A nanobody against a DUF2147 domain-containing protein from Winogradskyella

The residue to keep in mind is a phenylalanine on one of the target's loops, an aromatic ring right beside a glutamate. Our target was a DUF2147 domain-containing protein from Winogradskyella, possibly just one domain of it, and our binder was a 114-residue nanobody. Every structure and binding effect here was a prediction, obtained by scoring modelled interfaces rather than by experiment.

The target sequence was: MINNTIAFFILFTVFFNLPAQDILGQWKTIDDNTGDAKSIVEIYEEDGKIYGKIIAVTNPDVEFRTCNDCSGAHKDQPIVGLVFIEGLTKNGKVYDGGTILNPENGTTYRCRLKLEDDSDTLQVRGYLAFFYRTQYWKRVK

The starting nanobody was: DVQLQESGGGLVQAGGSLRLSCAASGSISSFIMMGWWRQAPGKEREFVARILGGVPPLLADSVKGRFTISIDSAENTLALQMNRLKPEDTAVYYCFAVGSRRYWGQGTQVTVSS

Here is the predicted structure of the unmutated complex.
Amino acid sequence: MINNTIAFFILFTVFFNLPAQDILGQWKTIDDNTGDAKSIVEIYEEDGKIYGKIIAVTNPDVEFRTCNDCSGAHKDQPIVGLVFIEGLTKNGKVYDGGTILNPENGTTYRCRLKLEDDSDTLQVRGYLAFFYRTQYWKRVK
Amino acid sequence: DVQLQESGGGLVQAGGSLRLSCAASGSISSFIMMGWWRQAPGKEREFVARILGGVPPLLADSVKGRFTISIDSAENTLALQMNRLKPEDTAVYYCFAVGSRRYWGQGTQVTVSS
Repeated sequence: MINNTIAFFILFTVFFNLPAQDILGQWKTIDDNTGDAKSIVEIYEEDGKIYGKIIAVTNPDVEFRTCNDCSGAHKDQPIVGLVFIEGLTKNGKVYDGGTILNPENGTTYRCRLKLEDDSDTLQVRGYLAFFYRTQYWKRVK
Repeated sequence: DVQLQESGGGLVQAGGSLRLSCAASGSISSFIMMGWWRQAPGKEREFVARILGGVPPLLADSVKGRFTISIDSAENTLALQMNRLKPEDTAVYYCFAVGSRRYWGQGTQVTVSS
């Protein structure tokens, strides 16, 4: 009589339950004025939260620049390698509850990420006081 | 882990040519960006050229028209063709690549005699 293999199904479901977080991977940040990529960012998950790291910059003049206007643990750290998006969690179709740092001026914004319908465009929104600004990043294929 | 190895450096007379190669231990097509930096003795590192997917190559003003950067898929290498070399091109040339992180080669010496 007995049969139960619930544990077997649980193991199999956990394997398929590693959803590709649709925003994970590498993204080109886009200069709104020129349409050219400014940097390459890796968006990754750690401990159930979403982070973003600058892994490259396209302008060689900033290749070795440090975040001199940043505060705390980010102060004077190299811009390449900087973890500048921190602590987001998924909330429906958006990722929020964390921050994005602008290494050019050291300002931290509340951050919202949302994958656009074409799946290769990421809406990136930063909030400060009463205002917000939106950028669109392109997936590195 | 990715390893990059430069080759093709050496001694050349002014006005001559050299071709540098950068071999990667993994597939070179997996990198988002590759390029070259150089450093002369007693000087800061200087950008030379880079390839980034989806855009034209970028070259430093000091080498435009003389240097060409390309990917050789058959050889799995990044190449830097250096023509009309000048003594001020004398430096150690470093390959770099960006994949999961930024990788640097060991460098290859280029010496241009007058």

Residues were numbered sequentially along each chain, without an antibody scheme. That phenylalanine, F64, lay against the binder's framework residues W37, R45 and W104, while the target's P60 met W37, F47 and CDR2's L58. CDR1 and CDR3 reached the target's strands around Q26, I40, I55 and A56. A script chose the substitutions, all in the binder, and each mutant was built from and compared with the best so far, the working design.

Mutant 1. We began with I32->V in CDR1, where the isoleucine rested on the target's I40 and V140. By the score, the two designs were about level, so the working design stayed. Valine kept both partners, as one might expect of another branched, nonpolar side chain only a methylene smaller.

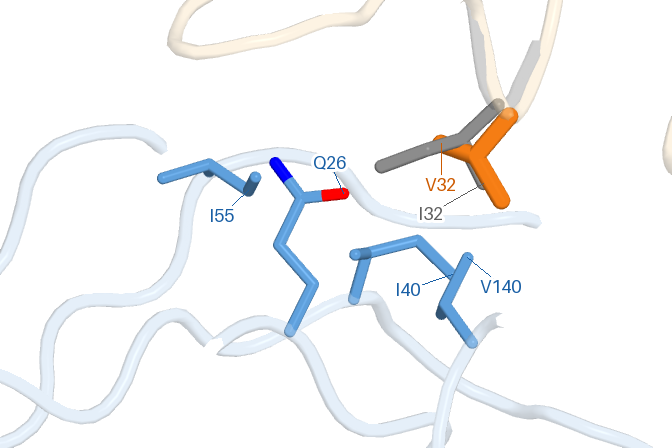
I32->V is shown near the target's Q26, I40, I55 and V140, with the old side chain gray, the new one orange and target residues blue. Each close-up shows one of several predicted models, with close polar atoms joined by dashes; the text follows the consensus of the predictions, so the two can differ.

Mutant 2. R102->L replaced a CDR3 arginine that lay against the target's E63 and V80 and formed a salt bridge with E63. This was predicted to impair binding severely, and we kept the arginine. The mutant could not be placed reliably on the target. Leucine might suit V80, but it offers a glutamate no charge to pair with, which probably explained the loss.

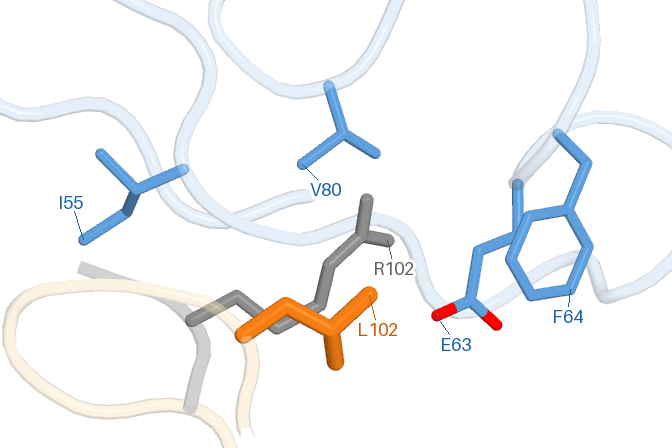
R102->L is shown with the target's I55, E63, F64 and V80.

Mutant 3. I32->N put an amide where isoleucine had touched the target's I40 and V140. The mutant was far inferior by the score and was dropped. No dependable pose emerged. Asparagine is not very different in size, so polarity was the likely trouble: an amide gives up water on entering a nonpolar patch and gets little back.

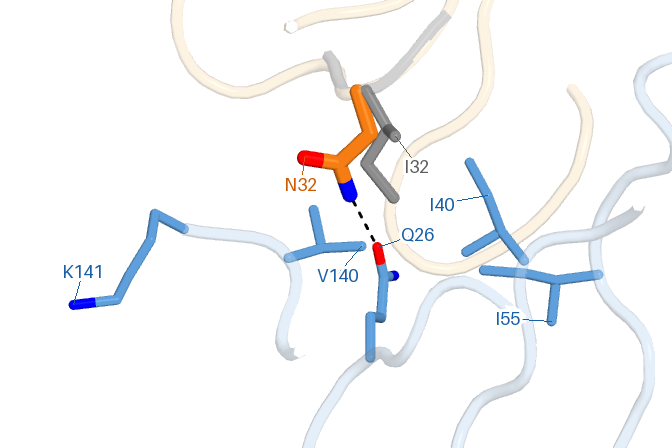
I32->N is shown with the target's Q26, I40, I55, V140 and K141.

Mutant 4. Two CDR3 substitutions came together, S100->W and R102->L. The serine had only grazed the target's Q26, E42 and I55, while the arginine paired with E63 and touched V80. Predicted binding was greatly impaired, and neither was kept. The pose was again uncertain. Since the leucine alone had done as much, we could say only that tryptophan did not rescue it.

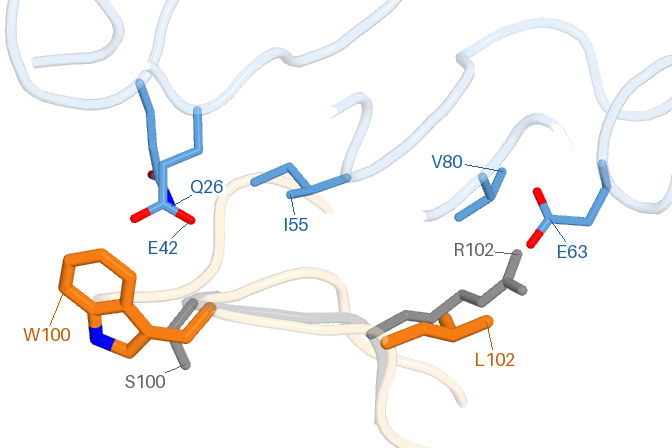
S100->W and R102->L are laid onto the earlier design's pose, near the target's Q26, E42, I55, E63 and V80.

Mutant 5. In CDR2, R50->K exchanged an arginine that just brushed the target's T58. It was predicted to impair binding, so arginine stayed. The lysine hydrogen-bonded to the backbone of the target's V57 and T58 and formed a salt bridge with E63, but the whole pose shifted. The binder's I32 moved from V140 to I55, its L58 moved from P60 to T58, and its V98 left A56, while its F96 gained E63. The new bonds apparently did not pay for the rearranged packing.

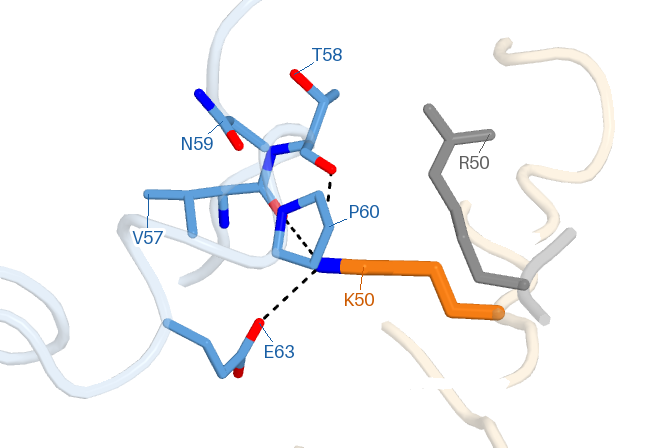
R50->K is shown with the target's V57, T58, N59, P60 and E63.

Mutant 6. Next came I32->K with R50->H, changing the isoleucine on the target's I40 and V140 and the arginine at the edge of T58. By the score this pair was much inferior, and it was discarded. No trustworthy pose was found. A charge on the nonpolar patch was a plausible cause, though the histidine could have contributed too.

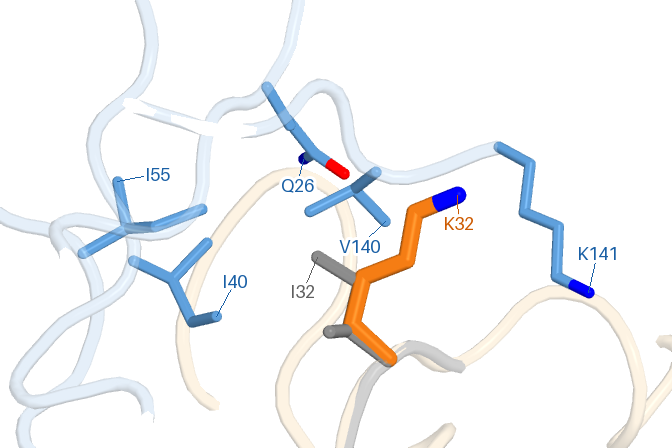
I32->K is laid onto the earlier design's pose, near the target's Q26, I40, I55, V140 and K141.

Mutant 7. G53->L in CDR2 was combined with G99->R in CDR3. The first glycine had no consistent target partner, and the second made a backbone hydrogen bond to the target's Q26. Together they were predicted to improve binding, and this became the working design. The binder's L53 only skimmed the target's K28 and K141, and R99 kept the same backbone bond. These contacts did not explain the gain, and this mutant alone could not apportion it.

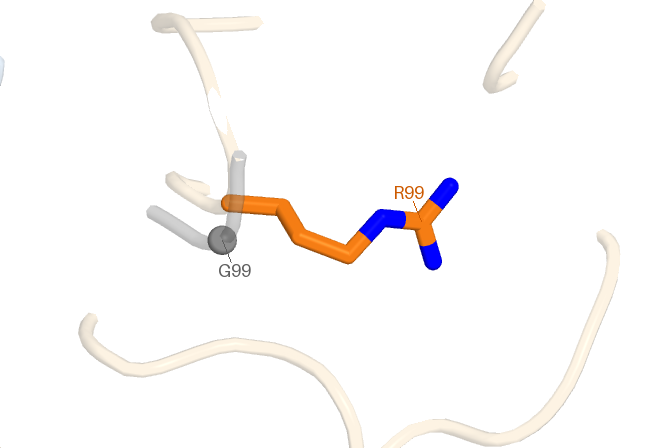
G99->R is shown, with no target residue near enough to draw.

Mutant 8. R101->G removed a CDR3 side chain that had no lasting contact with the target. The result was inferior by the score, and we retained R101. Glycine made no steady contact either, so the interface offered no explanation. Perhaps the extra backbone freedom loosened the loop.

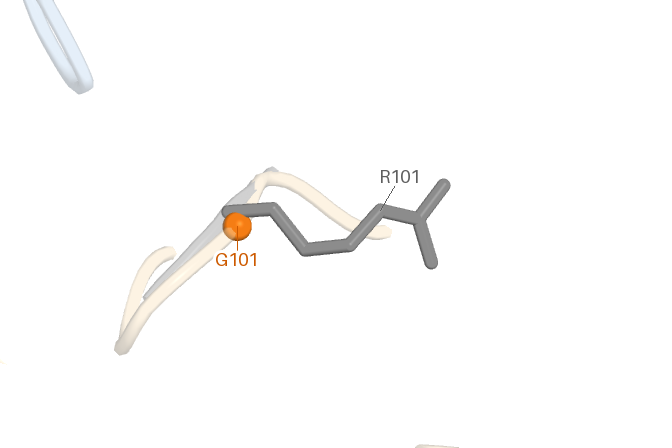
R101->G is shown, with no target residue within drawing range.

Mutant 9. I32->A came with L52->R in CDR2. In the current working design, I32 lay on the target's Q26, I40 and I55, and L52 on I40 and T58. The prediction was for heavily impaired binding, so both were rejected. The mutant had no convincing pose. Shrinking one partner of the target's I40 while charging another may have undone that packing, but their shares could not be separated.

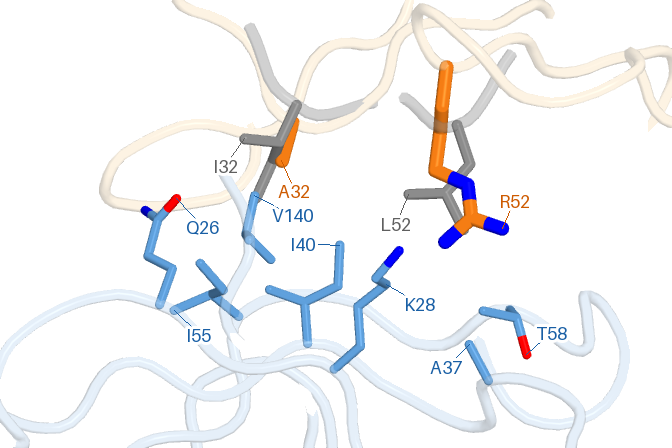
I32->A and L52->R are laid onto the earlier design's pose, near the target's Q26, K28, A37, I40, I55, T58 and V140.

Mutant 10. R99->G restored the original glycine at a position whose backbone bonded to the target's Q26. This reversal was predicted to impair binding, and R99 stayed. The bond survived, so the contacts did not explain the difference. Still, arginine now earned credit for at least part of the gain in mutant 7, possibly because it restrained CDR3 more than glycine could.

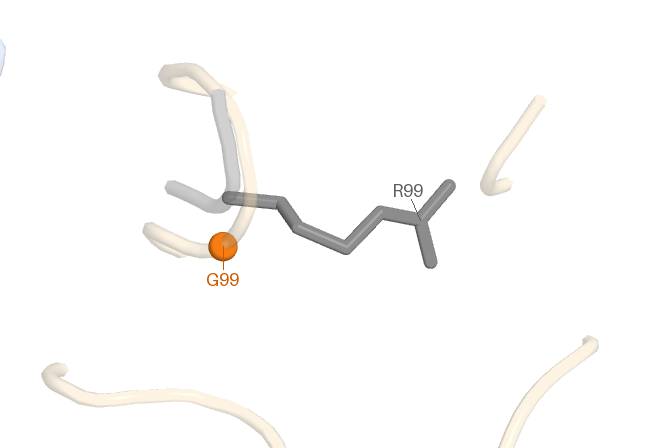
R99->G is shown, with no target residue close enough to appear.

Mutant 11. L53->G reversed the other half of that pair, removing a leucine in slight contact with the target's K28 and K141. Predicted binding was essentially unchanged, and the working design kept its leucine. Glycine still grazed K28. The leucine side chain therefore seemed to add little, leaving R99 as the main source of the earlier gain.

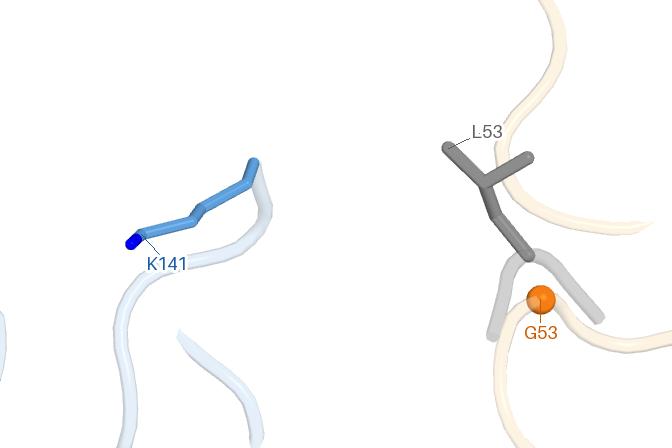
L53->G is shown with the target's K141.

Mutant 12. I32->Y was paired with S100->G. The isoleucine had sat on the target's Q26, I40 and I55, and the serine had lightly touched Q26, E42, K53 and I55. This mutant proved far inferior by the score and was set aside. Its placement was unreliable. Tyrosine may have been too bulky, or glycine may have slackened CDR3, and we could not tell which.

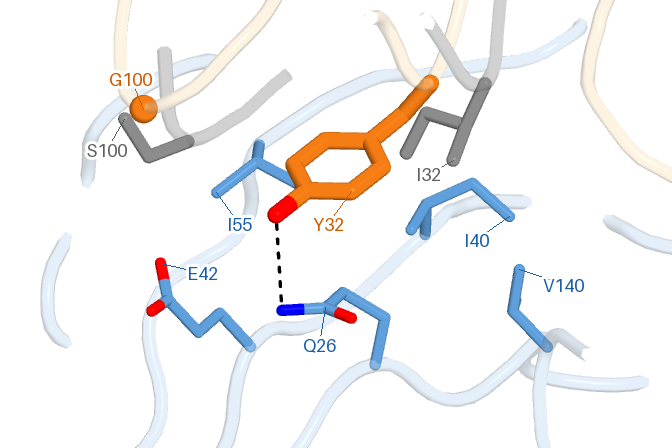
I32->Y and S100->G are shown with the target's Q26, I40, E42, I55 and V140.

Mutant 13. I32->V returned, now in a binder carrying L53 and R99, whose isoleucine touched the target's Q26, I40 and I55. Here it was superior by the score and became the working design. Valine settled on I40 and V140. The binder's S100 gained a hydrogen bond to the target's E42 and a backbone bond to K53, although R102 lost its bond to the E63 backbone. The smaller side chain may have let CDR3 seat better. A substitution that was neutral in one background had helped in another.

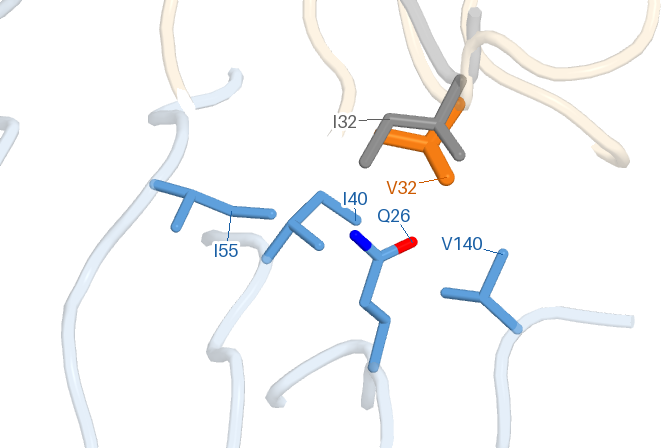
I32->V is shown with the target's Q26, I40, I55 and V140.

Mutant 14. V98->I enlarged a CDR3 valine nestled against the target's I55 and A56. The substitution was predicted to impair binding, and valine remained. Isoleucine touched the same residues, but the bond from the binder's S100 to the target's E42 disappeared. The added bulk probably nudged the loop out of position.

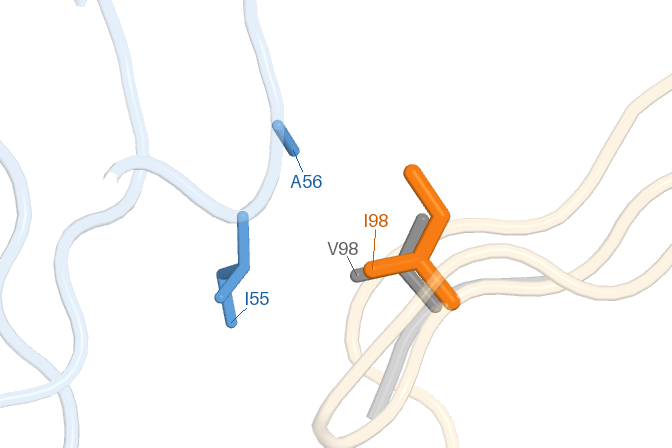
V98->I is shown with the target's I55 and A56.

Mutant 15. R101->N revisited the CDR3 arginine that lacked a steady target partner. The score hardly distinguished the two designs, so R101 was carried on. Asparagine made a hydrogen bond to the target's K53, with no evident net benefit. Taken with mutant 8, this suggested that the position did not need a positive charge, although glycine suited it poorly.

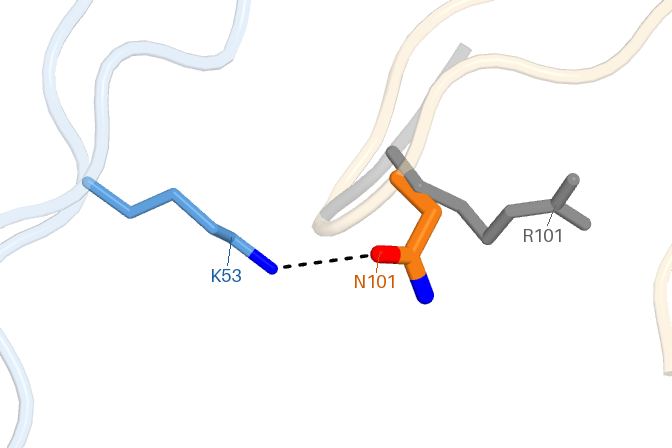
R101->N is shown with the target's K53.

Mutant 16. In the binder's CDR2, V55->D changed a valine that made no regular contact with the target. It was predicted to improve binding, and we adopted it as the working design. The aspartate formed a salt bridge with the target's K28. The backbone of the binder's L53 also bonded to K28, and R102 regained its bond to the E63 backbone. Giving the lysine an opposite charge probably anchored CDR2.

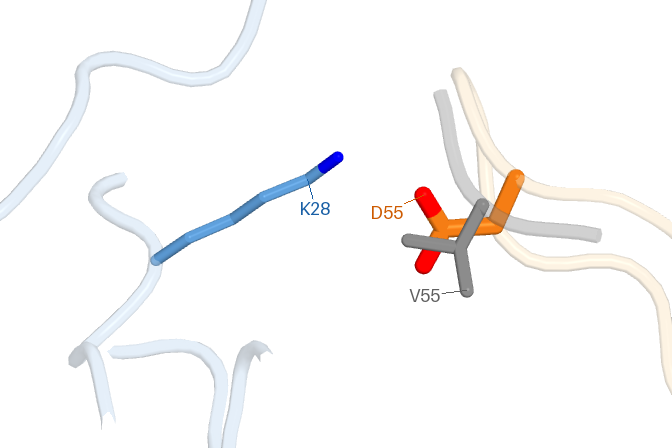
V55->D is shown with the target's K28.

Mutant 17. V32->A trimmed the valine lying on the target's I40 and V140. Binding was predicted to be sharply impaired, so valine stayed. Alanine made only glancing contact with Q26, I40 and V140. The binder's M33 also left the target's A56, S100 lost its bond to E42, and R102 lost its bond to the E63 backbone. A lone methyl seemed too small to fill the patch and support the surrounding interface.

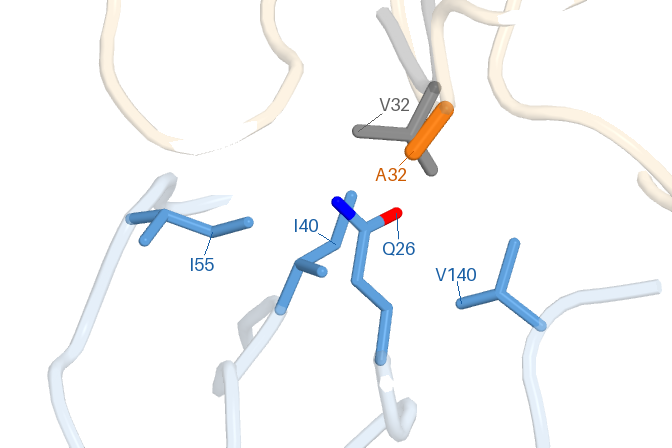
V32->A is shown with the target's Q26, I40, I55 and V140.

Mutant 18. G54->W in CDR2 came with R102->K. The glycine had brushed the target's K28, while the arginine held E63 by both a salt bridge and a hydrogen bond to its backbone, and touched V80. The pair was inferior by the score and was not kept. Tryptophan spread over the target's K28, A37, I40 and V140, but the binder's L52 left I40, and its L53 and D55 lost their bonds to K28. Lysine retained only the E63 salt bridge. The ring may have displaced useful CDR2 contacts, and lysine may have been an incomplete stand-in, but neither was tested alone.

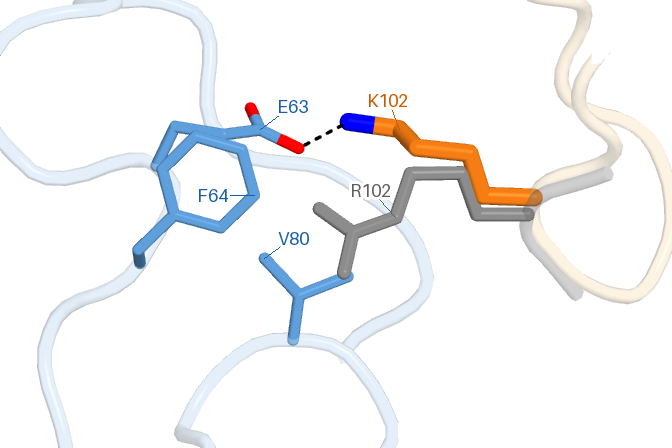
R102->K is shown with the target's E63, F64 and V80.

The best design overall was mutant 16, carrying I32->V, G53->L, V55->D and G99->R. It was far superior to the start by the score, and its interface was predicted with confidence.

Its sequence was: DVQLQESGGGLVQAGGSLRLSCAASGSISSFVMMGWWRQAPGKEREFVARILLGDPPLLADSVKGRFTISIDSAENTLALQMNRLKPEDTAVYYCFAVRSRRYWGQGTQVTVSS

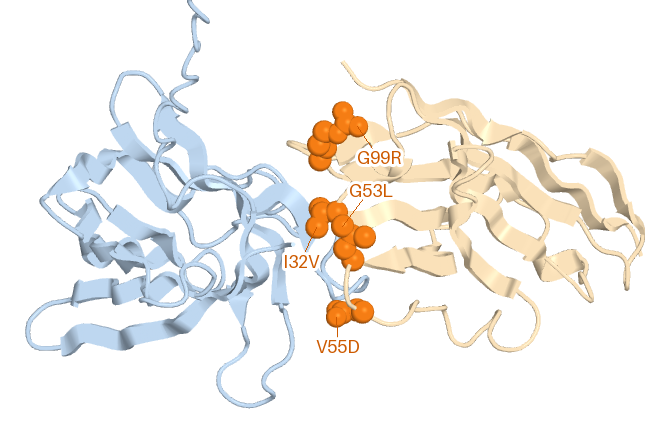
The whole final complex is shown with the target pale blue, the binder pale orange and the side chains that differ from the start as orange spheres.

So what did this target want? The predictions favored a compact, branched, nonpolar residue at binder position 32, on the target's I40 and V140, with valine preferred once L53 and R99 were present. They favored valine over isoleucine at 98, against the target's I55 and A56. They also favored opposite charges for two target residues: arginine at binder 102 for E63, and aspartate at binder 55 for K28. Arginine beat lysine at 50 and glycine at 99, while 53 accepted leucine or glycine and 101 accepted arginine or asparagine.

The binder's S100 bonded to the target's E42 and K53, and its L52 rested on I40, though neither was changed alone. Its W37, R45, F47, L58 and W104 covered the target's P60 and F64 loop, but were never varied.

The predictions argued against alanine or asparagine at 32 and, less conclusively, lysine or tyrosine there. They also disfavored leucine at 102, glycine at 99 or 101, and new contacts gained at the expense of established ones.